Interviewer: The target is the carrier domain of AM-toxin synthetase AMT1 from Alternaria alternata.

Target sequence: PPVTDMEKHVQKLWARVLTLENAGEISLDDSFIRLGGDSIAAMKLVSLAAKAGLGLTVAQIFRHTKLEDQARHVTLLT

Starting minibinder: SKRFFSEEFLKRLAKNLRERLEDKEEFAKSSSGRMRRIIKLLLKLDKKVIKAVDEGDFDKADKIFREEIEYALQQ

Backbone model:
Amino acid sequence: PPVTDMEKHVQKLWARVLTLENAGEISLDDSFIRLGGDSIAAMKLVSLAAKAGLGLTVAQIFRHTKLEDQARHVTLLT
Amino acid sequence: SKRFFSEEFLKRLAKNLRERLEDKEEFAKSSSGRMRRIIKLLLKLDKKVIKAVDEGDFDKADKIFREEIEYALQQ
Repeated sequence: PPVTDMEKHVQKLWARVLTLENAGEISLDDSFIRLGGDSIAAMKLVSLAAKAGLGLTVAQIFRHTKLEDQARHVTLLT
Repeated sequence: SKRFFSEEFLKRLAKNLRERLEDKEEFAKSSSGRMRRIIKLLLKLDKKVIKAVDEGDFDKADKIFREEIEYALQQ
């Protein structure tokens, strides 16, 4: 199925945090932890998301490790 | 009590942790106050996980990694 705009944002953030070459190759069912994400990577993801106007917490990252699930829990900071 | 992560996962984890150490050190340097102290502690734990895996002590690696996650969730 088509990737949503929010899922594309999360793909780019994950690629940057995890030092992956191509954000578009991250599957919707990929797991942040299985791709090498850890606590520090999670903290960096929260920081980068916030700079992009997106709300995400470390707790949410570890509770919703699958990309599509995590994207559904991202909020807009206003 | 029991180990939650397989040897295969812990070996892959240690490889990924090692590959990202430099980026994380830079993140720590660009952070300040409480955040820098938290990141430095987590880096110390990452290095202990790597060392435990290098020594073949997967029970220790599993325990340390689980403790790292628990600590991060409390922050």

Designer: None of these binders has been made or assayed, so all structures and outcomes are computed predictions.

Interviewer: Binder N16, in helix 1, rests against target G36. Does N16F reduce predicted binding?

Designer: Yes, it reduces it, so the starting design remains the baseline. The mutant has no reliably modelled placement; a phenyl ring may be too bulky against that target loop.

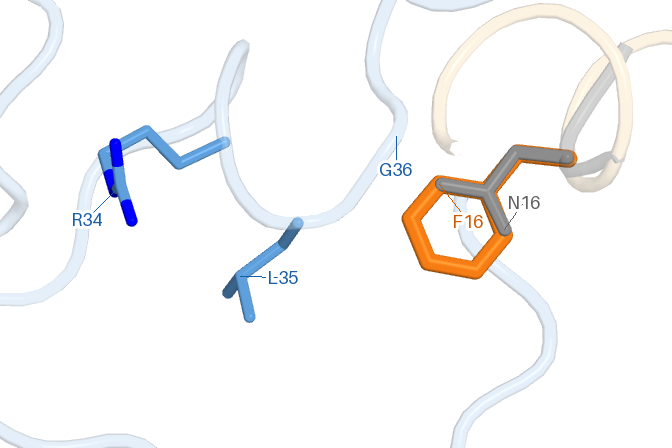
N16F overlaid on the earlier pose near target R34, L35 and G36, with the old side chain gray, the new one orange and target residues blue. Throughout, dashed lines are the polar contacts of just the one model drawn; only those that persist from model to model count as bonds in the text.

Interviewer: Binder L42, in helix 2, contacts target S39 and I40. Good or bad for binding: L42W?

Designer: Bad, by prediction. The binder's position becomes uncertain, perhaps because tryptophan overfills the space that leucine occupies.

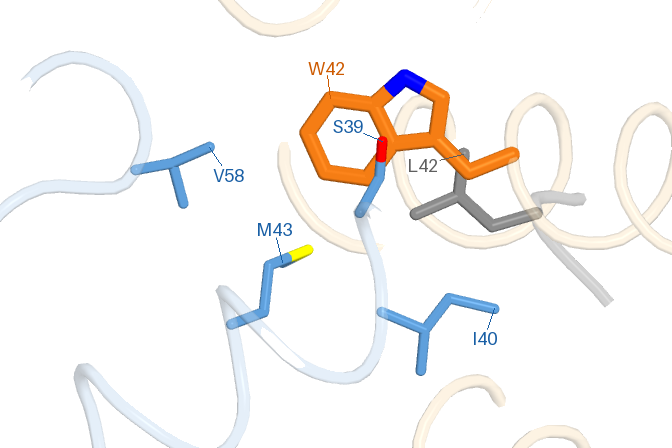
L42W beside target S39, I40, M43 and V58.

Interviewer: Binder D46, in helix 2, lies near another negative charge, target D38. Up, down, or flat: binding after D46R?

Designer: Down, as modelled, with no dependable pose. An opposite charge looks attractive, but arginine's length may be hard to accommodate.

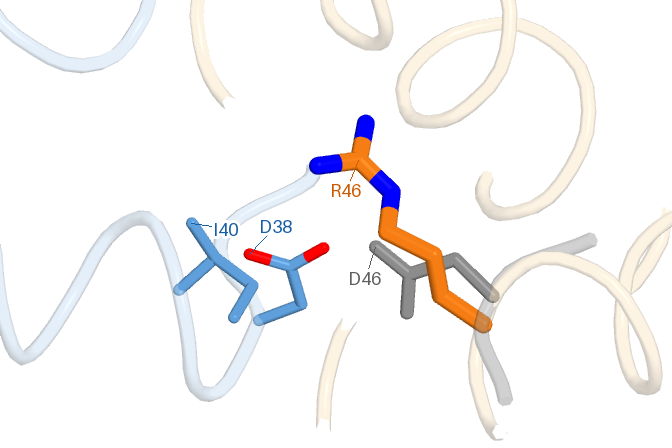
D46R beside target D38 and I40.

Interviewer: Back to binder N16, against target G36. Could you give me your verdict on N16A: a help, a hindrance, or neither?

Designer: A predicted help, and N16A joins the baseline. Alanine only grazes G36, which binder L13 now contacts. Binder R20 trades its hydrogen bond to the target's L18 backbone for a salt bridge with target D38. A smaller side chain may let the helix settle better against the loop.

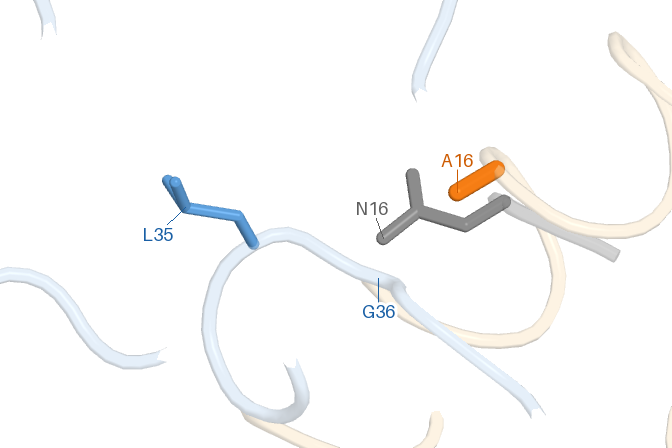
N16A beside target L35 and G36.

Interviewer: Binder E68, in helix 3, sits near target D38 and both touches and hydrogen-bonds to target S39. Is E68Q an upgrade over the baseline?

Designer: Yes, it's a predicted upgrade, and it carries forward. Glutamine keeps the side-chain and backbone bonds with S39 and adds one to D38, although binder R20 loses its salt bridge. Removing repulsion while preserving hydrogen bonds probably explains the gain.

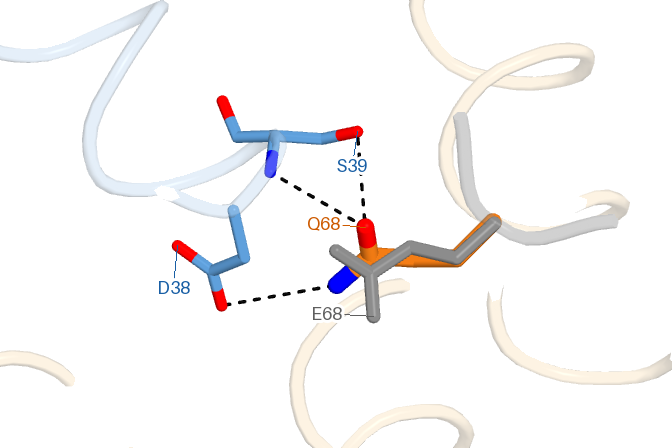
E68Q beside target D38 and S39.

Interviewer: Binder A16 just brushes target G36. Does A16T reduce binding?

Designer: No, predicted binding holds, and alanine stays. Threonine makes fuller contact with G36 without benefit, suggesting that a compact side chain is enough.

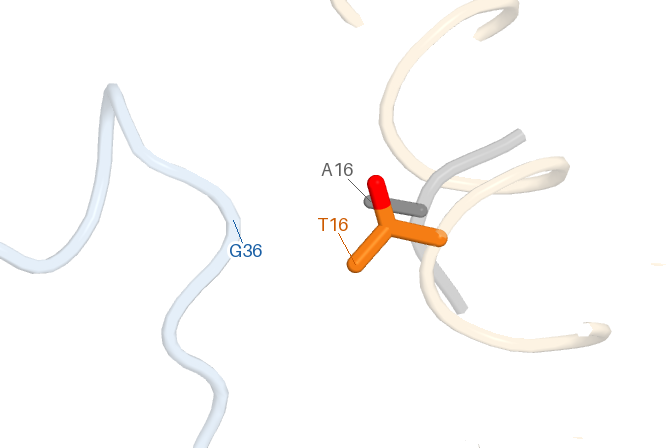
A16T beside target G36.

Interviewer: Binder F27, in helix 1, lies across target I40, M43 and K44. Good or bad for binding: F27L?

Designer: Very bad, the predictions say. No convincing complex emerges. Leucine is hydrophobic too, but probably cannot cover this patch as a broad aromatic ring does.

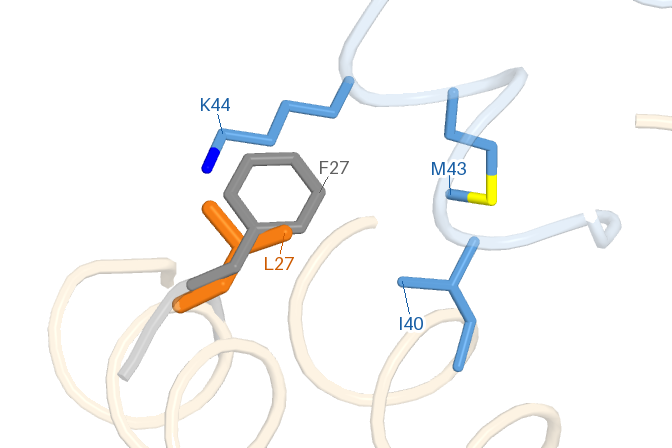
F27L overlaid on the earlier pose near target I40, M43 and K44.

Interviewer: Binder K24, in helix 1, forms a salt bridge with target D38 and touches target I40. Up, down, or flat after K24D?

Designer: Predicted binding is far up, so K24D enters the baseline. Aspartate keeps the I40 contact and pairs with target K44, despite lying near the negative D38. Binder R20 regains its bridge to D38, and binder Q68 now presses against that residue too. Lysine may have been repelling K44 and competing with R20, so a salt bridge needs judging alongside its neighbours.

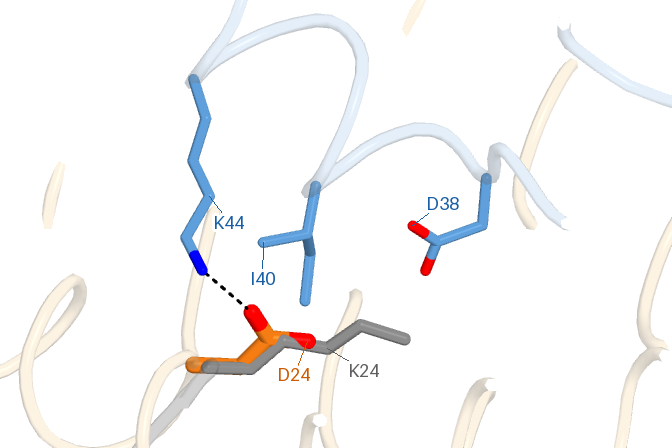
K24D beside target D38, I40 and K44.

Interviewer: Binder Q68 nestles against target D38 and S39, hydrogen-bonding to both. Is Q68R an upgrade over the baseline?

Designer: No, it's a large predicted downgrade, leaving no trustworthy pose. Arginine is longer and its side chain only donates hydrogen bonds, so it probably cannot reproduce glutamine's network.

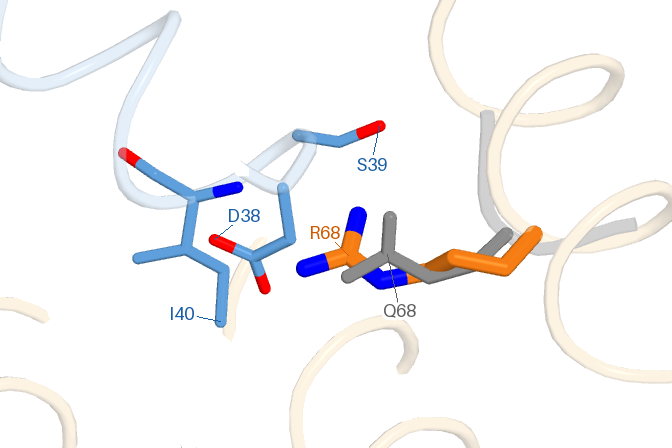
Q68R overlaid on the earlier pose near target D38, S39 and I40.

Interviewer: Binder D24 sits by the target's D38, touches its I40 and pairs with its K44. Does D24W reduce binding?

Designer: Yes, it reduces computed binding. Tryptophan lies against target I40, A41 and K44, but the K44 salt bridge goes, as do binder R20's bridge to D38 and binder F5's contact with target R34. The added surface apparently fails to repay those losses.

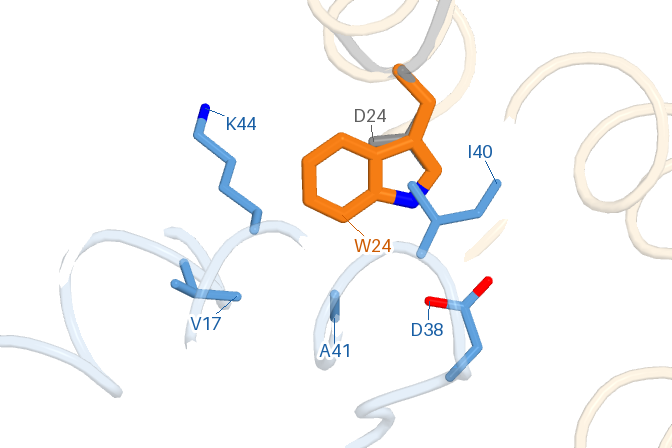
D24W beside target V17, D38, I40, A41 and K44.

Interviewer: Binder L43, in helix 2, touches target I40. Good or bad for binding: L43M?

Designer: Neither good nor bad, as modelled, so leucine stays. Methionine also reaches I40, while binder F5 loses target R34. Either hydrophobic chain seems to serve.

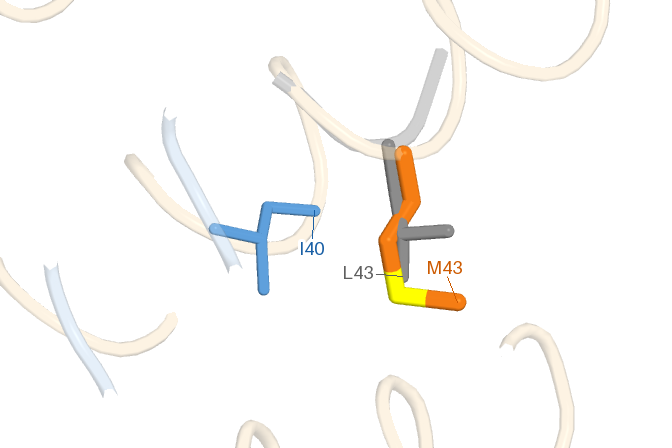
L43M beside target I40.

Interviewer: Return to binder D24, alongside target D38, I40 and K44. Up, down, or flat: binding after D24Y?

Designer: Flat, by prediction, and aspartate stays. Tyrosine contacts all three and hydrogen-bonds to D38, while binder F65 loses its packing with target I33, and binder Q68 its packing with D38. The new hydrogen bond may supply compensation that tryptophan lacks. The K44 salt bridge thus looks replaceable, and much of K24D's gain may come from removing lysine.

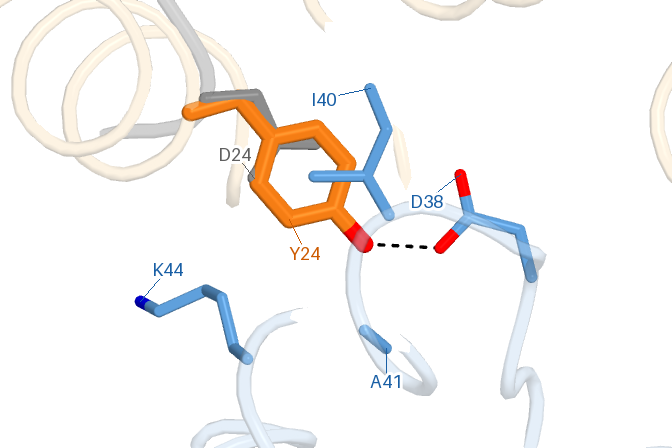
D24Y beside target D38, I40, A41 and K44.

Interviewer: Binder M35, in helix 2, leans on target M43. Your verdict on M35N: a help, a hindrance, or neither?

Designer: Neither, really, for expected binding, and the baseline stands. Asparagine hardly reaches M43, suggesting that this contact contributes little.

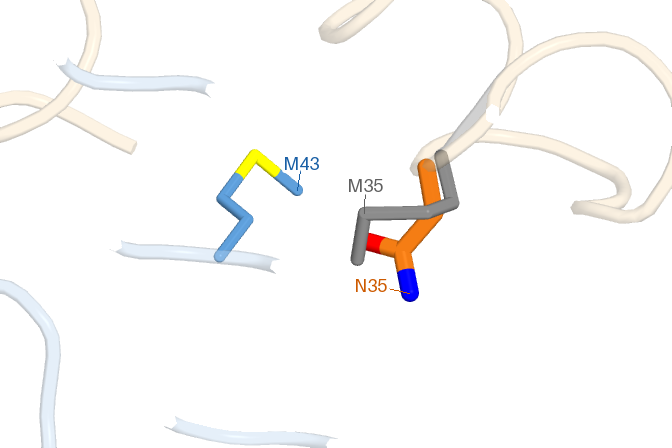
M35N beside target M43.

Interviewer: Binder I39, also in helix 2, meets target I40 and M43. Is I39L an upgrade?

Designer: No, it's a sideways move in the predictions, and isn't kept. Leucine retains only I40. Binder L42 picks up target M43 as binder M35 loses it, and binder F27 loses target I40. The hydrophobic cluster seems able to redistribute its contacts.

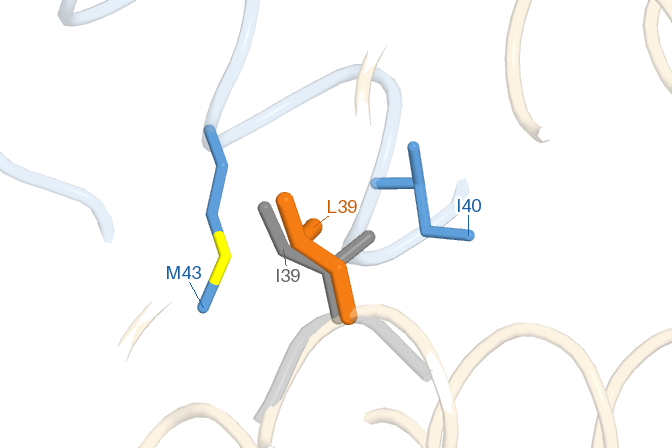
I39L beside target I40 and M43.

Interviewer: Binder F5, in a loop, touches target I33 and R34. Does F5Y reduce binding?

Designer: No, modelled binding holds, and phenylalanine stays. Tyrosine keeps I33 but gives up R34, so that contact appears dispensable.

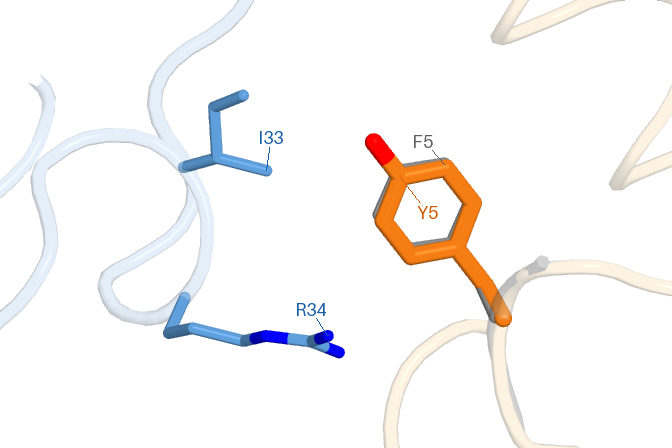
F5Y beside target I33 and R34.

Interviewer: Binder F27 covers target I40, M43 and K44. Good or bad for binding: F27W?

Designer: Neither, as computed, so the baseline is unchanged. Tryptophan covers the same three, though binder I39 loses target M43. Set beside the leucine mutant, this suggests that a broad aromatic face is what matters.

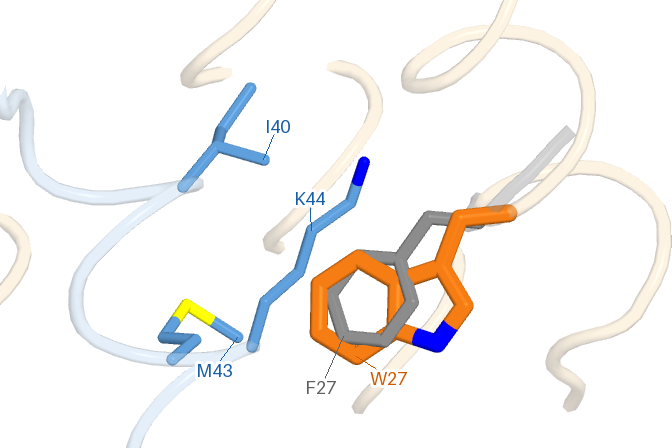
F27W beside target I40, M43 and K44.

Interviewer: Binder D46 still lies near the like charge of target D38. What's your verdict on D46A: a help, a hindrance, or neither?

Designer: Neither, really, by prediction, so aspartate remains. Alanine skims target D38 and I40, binder D24 is no longer close to D38, and binder F5 loses target I33 and R34. The contacts don't settle whether the repulsion is minor or its relief is offset.

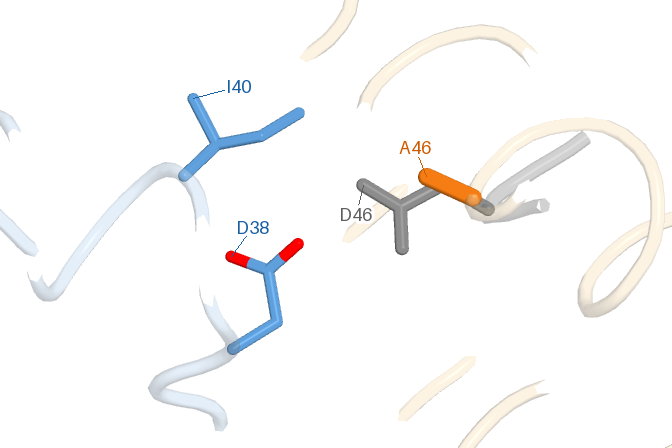
D46A beside target D38 and I40.

Interviewer: Which design comes out best overall?

Designer: The one carrying N16A, K24D and E68Q. It is predicted to bind far better than the start, with a confidently modelled interface.

Final sequence: SKRFFSEEFLKRLAKALRERLEDDEEFAKSSSGRMRRIIKLLLKLDKKVIKAVDEGDFDKADKIFREQIEYALQQ

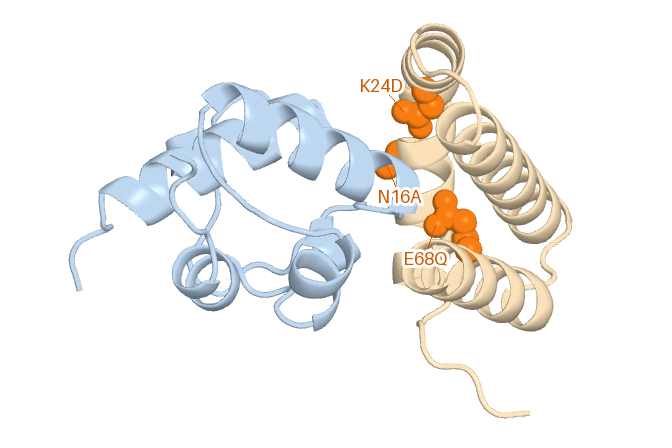
The whole final complex, with the target pale blue, the binder pale orange and the side chains changed by N16A, K24D and E68Q as orange spheres.

Interviewer: What does this target want from a binder?

Designer: The predictions favor hydrophobic cover over target I40 and M43: an aromatic ring at binder position 27, supported by medium-sized nonpolar chains at 39, 42 and 43. Binder F9 and F65 also meet target I33, and binder I69 and L73 meet target F62, though no mutant probes their importance.

Around target G36, D38 and S39, they favor a compact residue at binder position 16, a neutral, hydrogen-bonding glutamine at 68, and aspartate or tyrosine at 24, with binder R20 pairing with D38.

On the binder, they advise against bulky rings at 16 and 42, leucine at 27, and lysine or tryptophan at 24. They also disfavor arginine at 46 or 68, however inviting the negative charge of target D38 looks.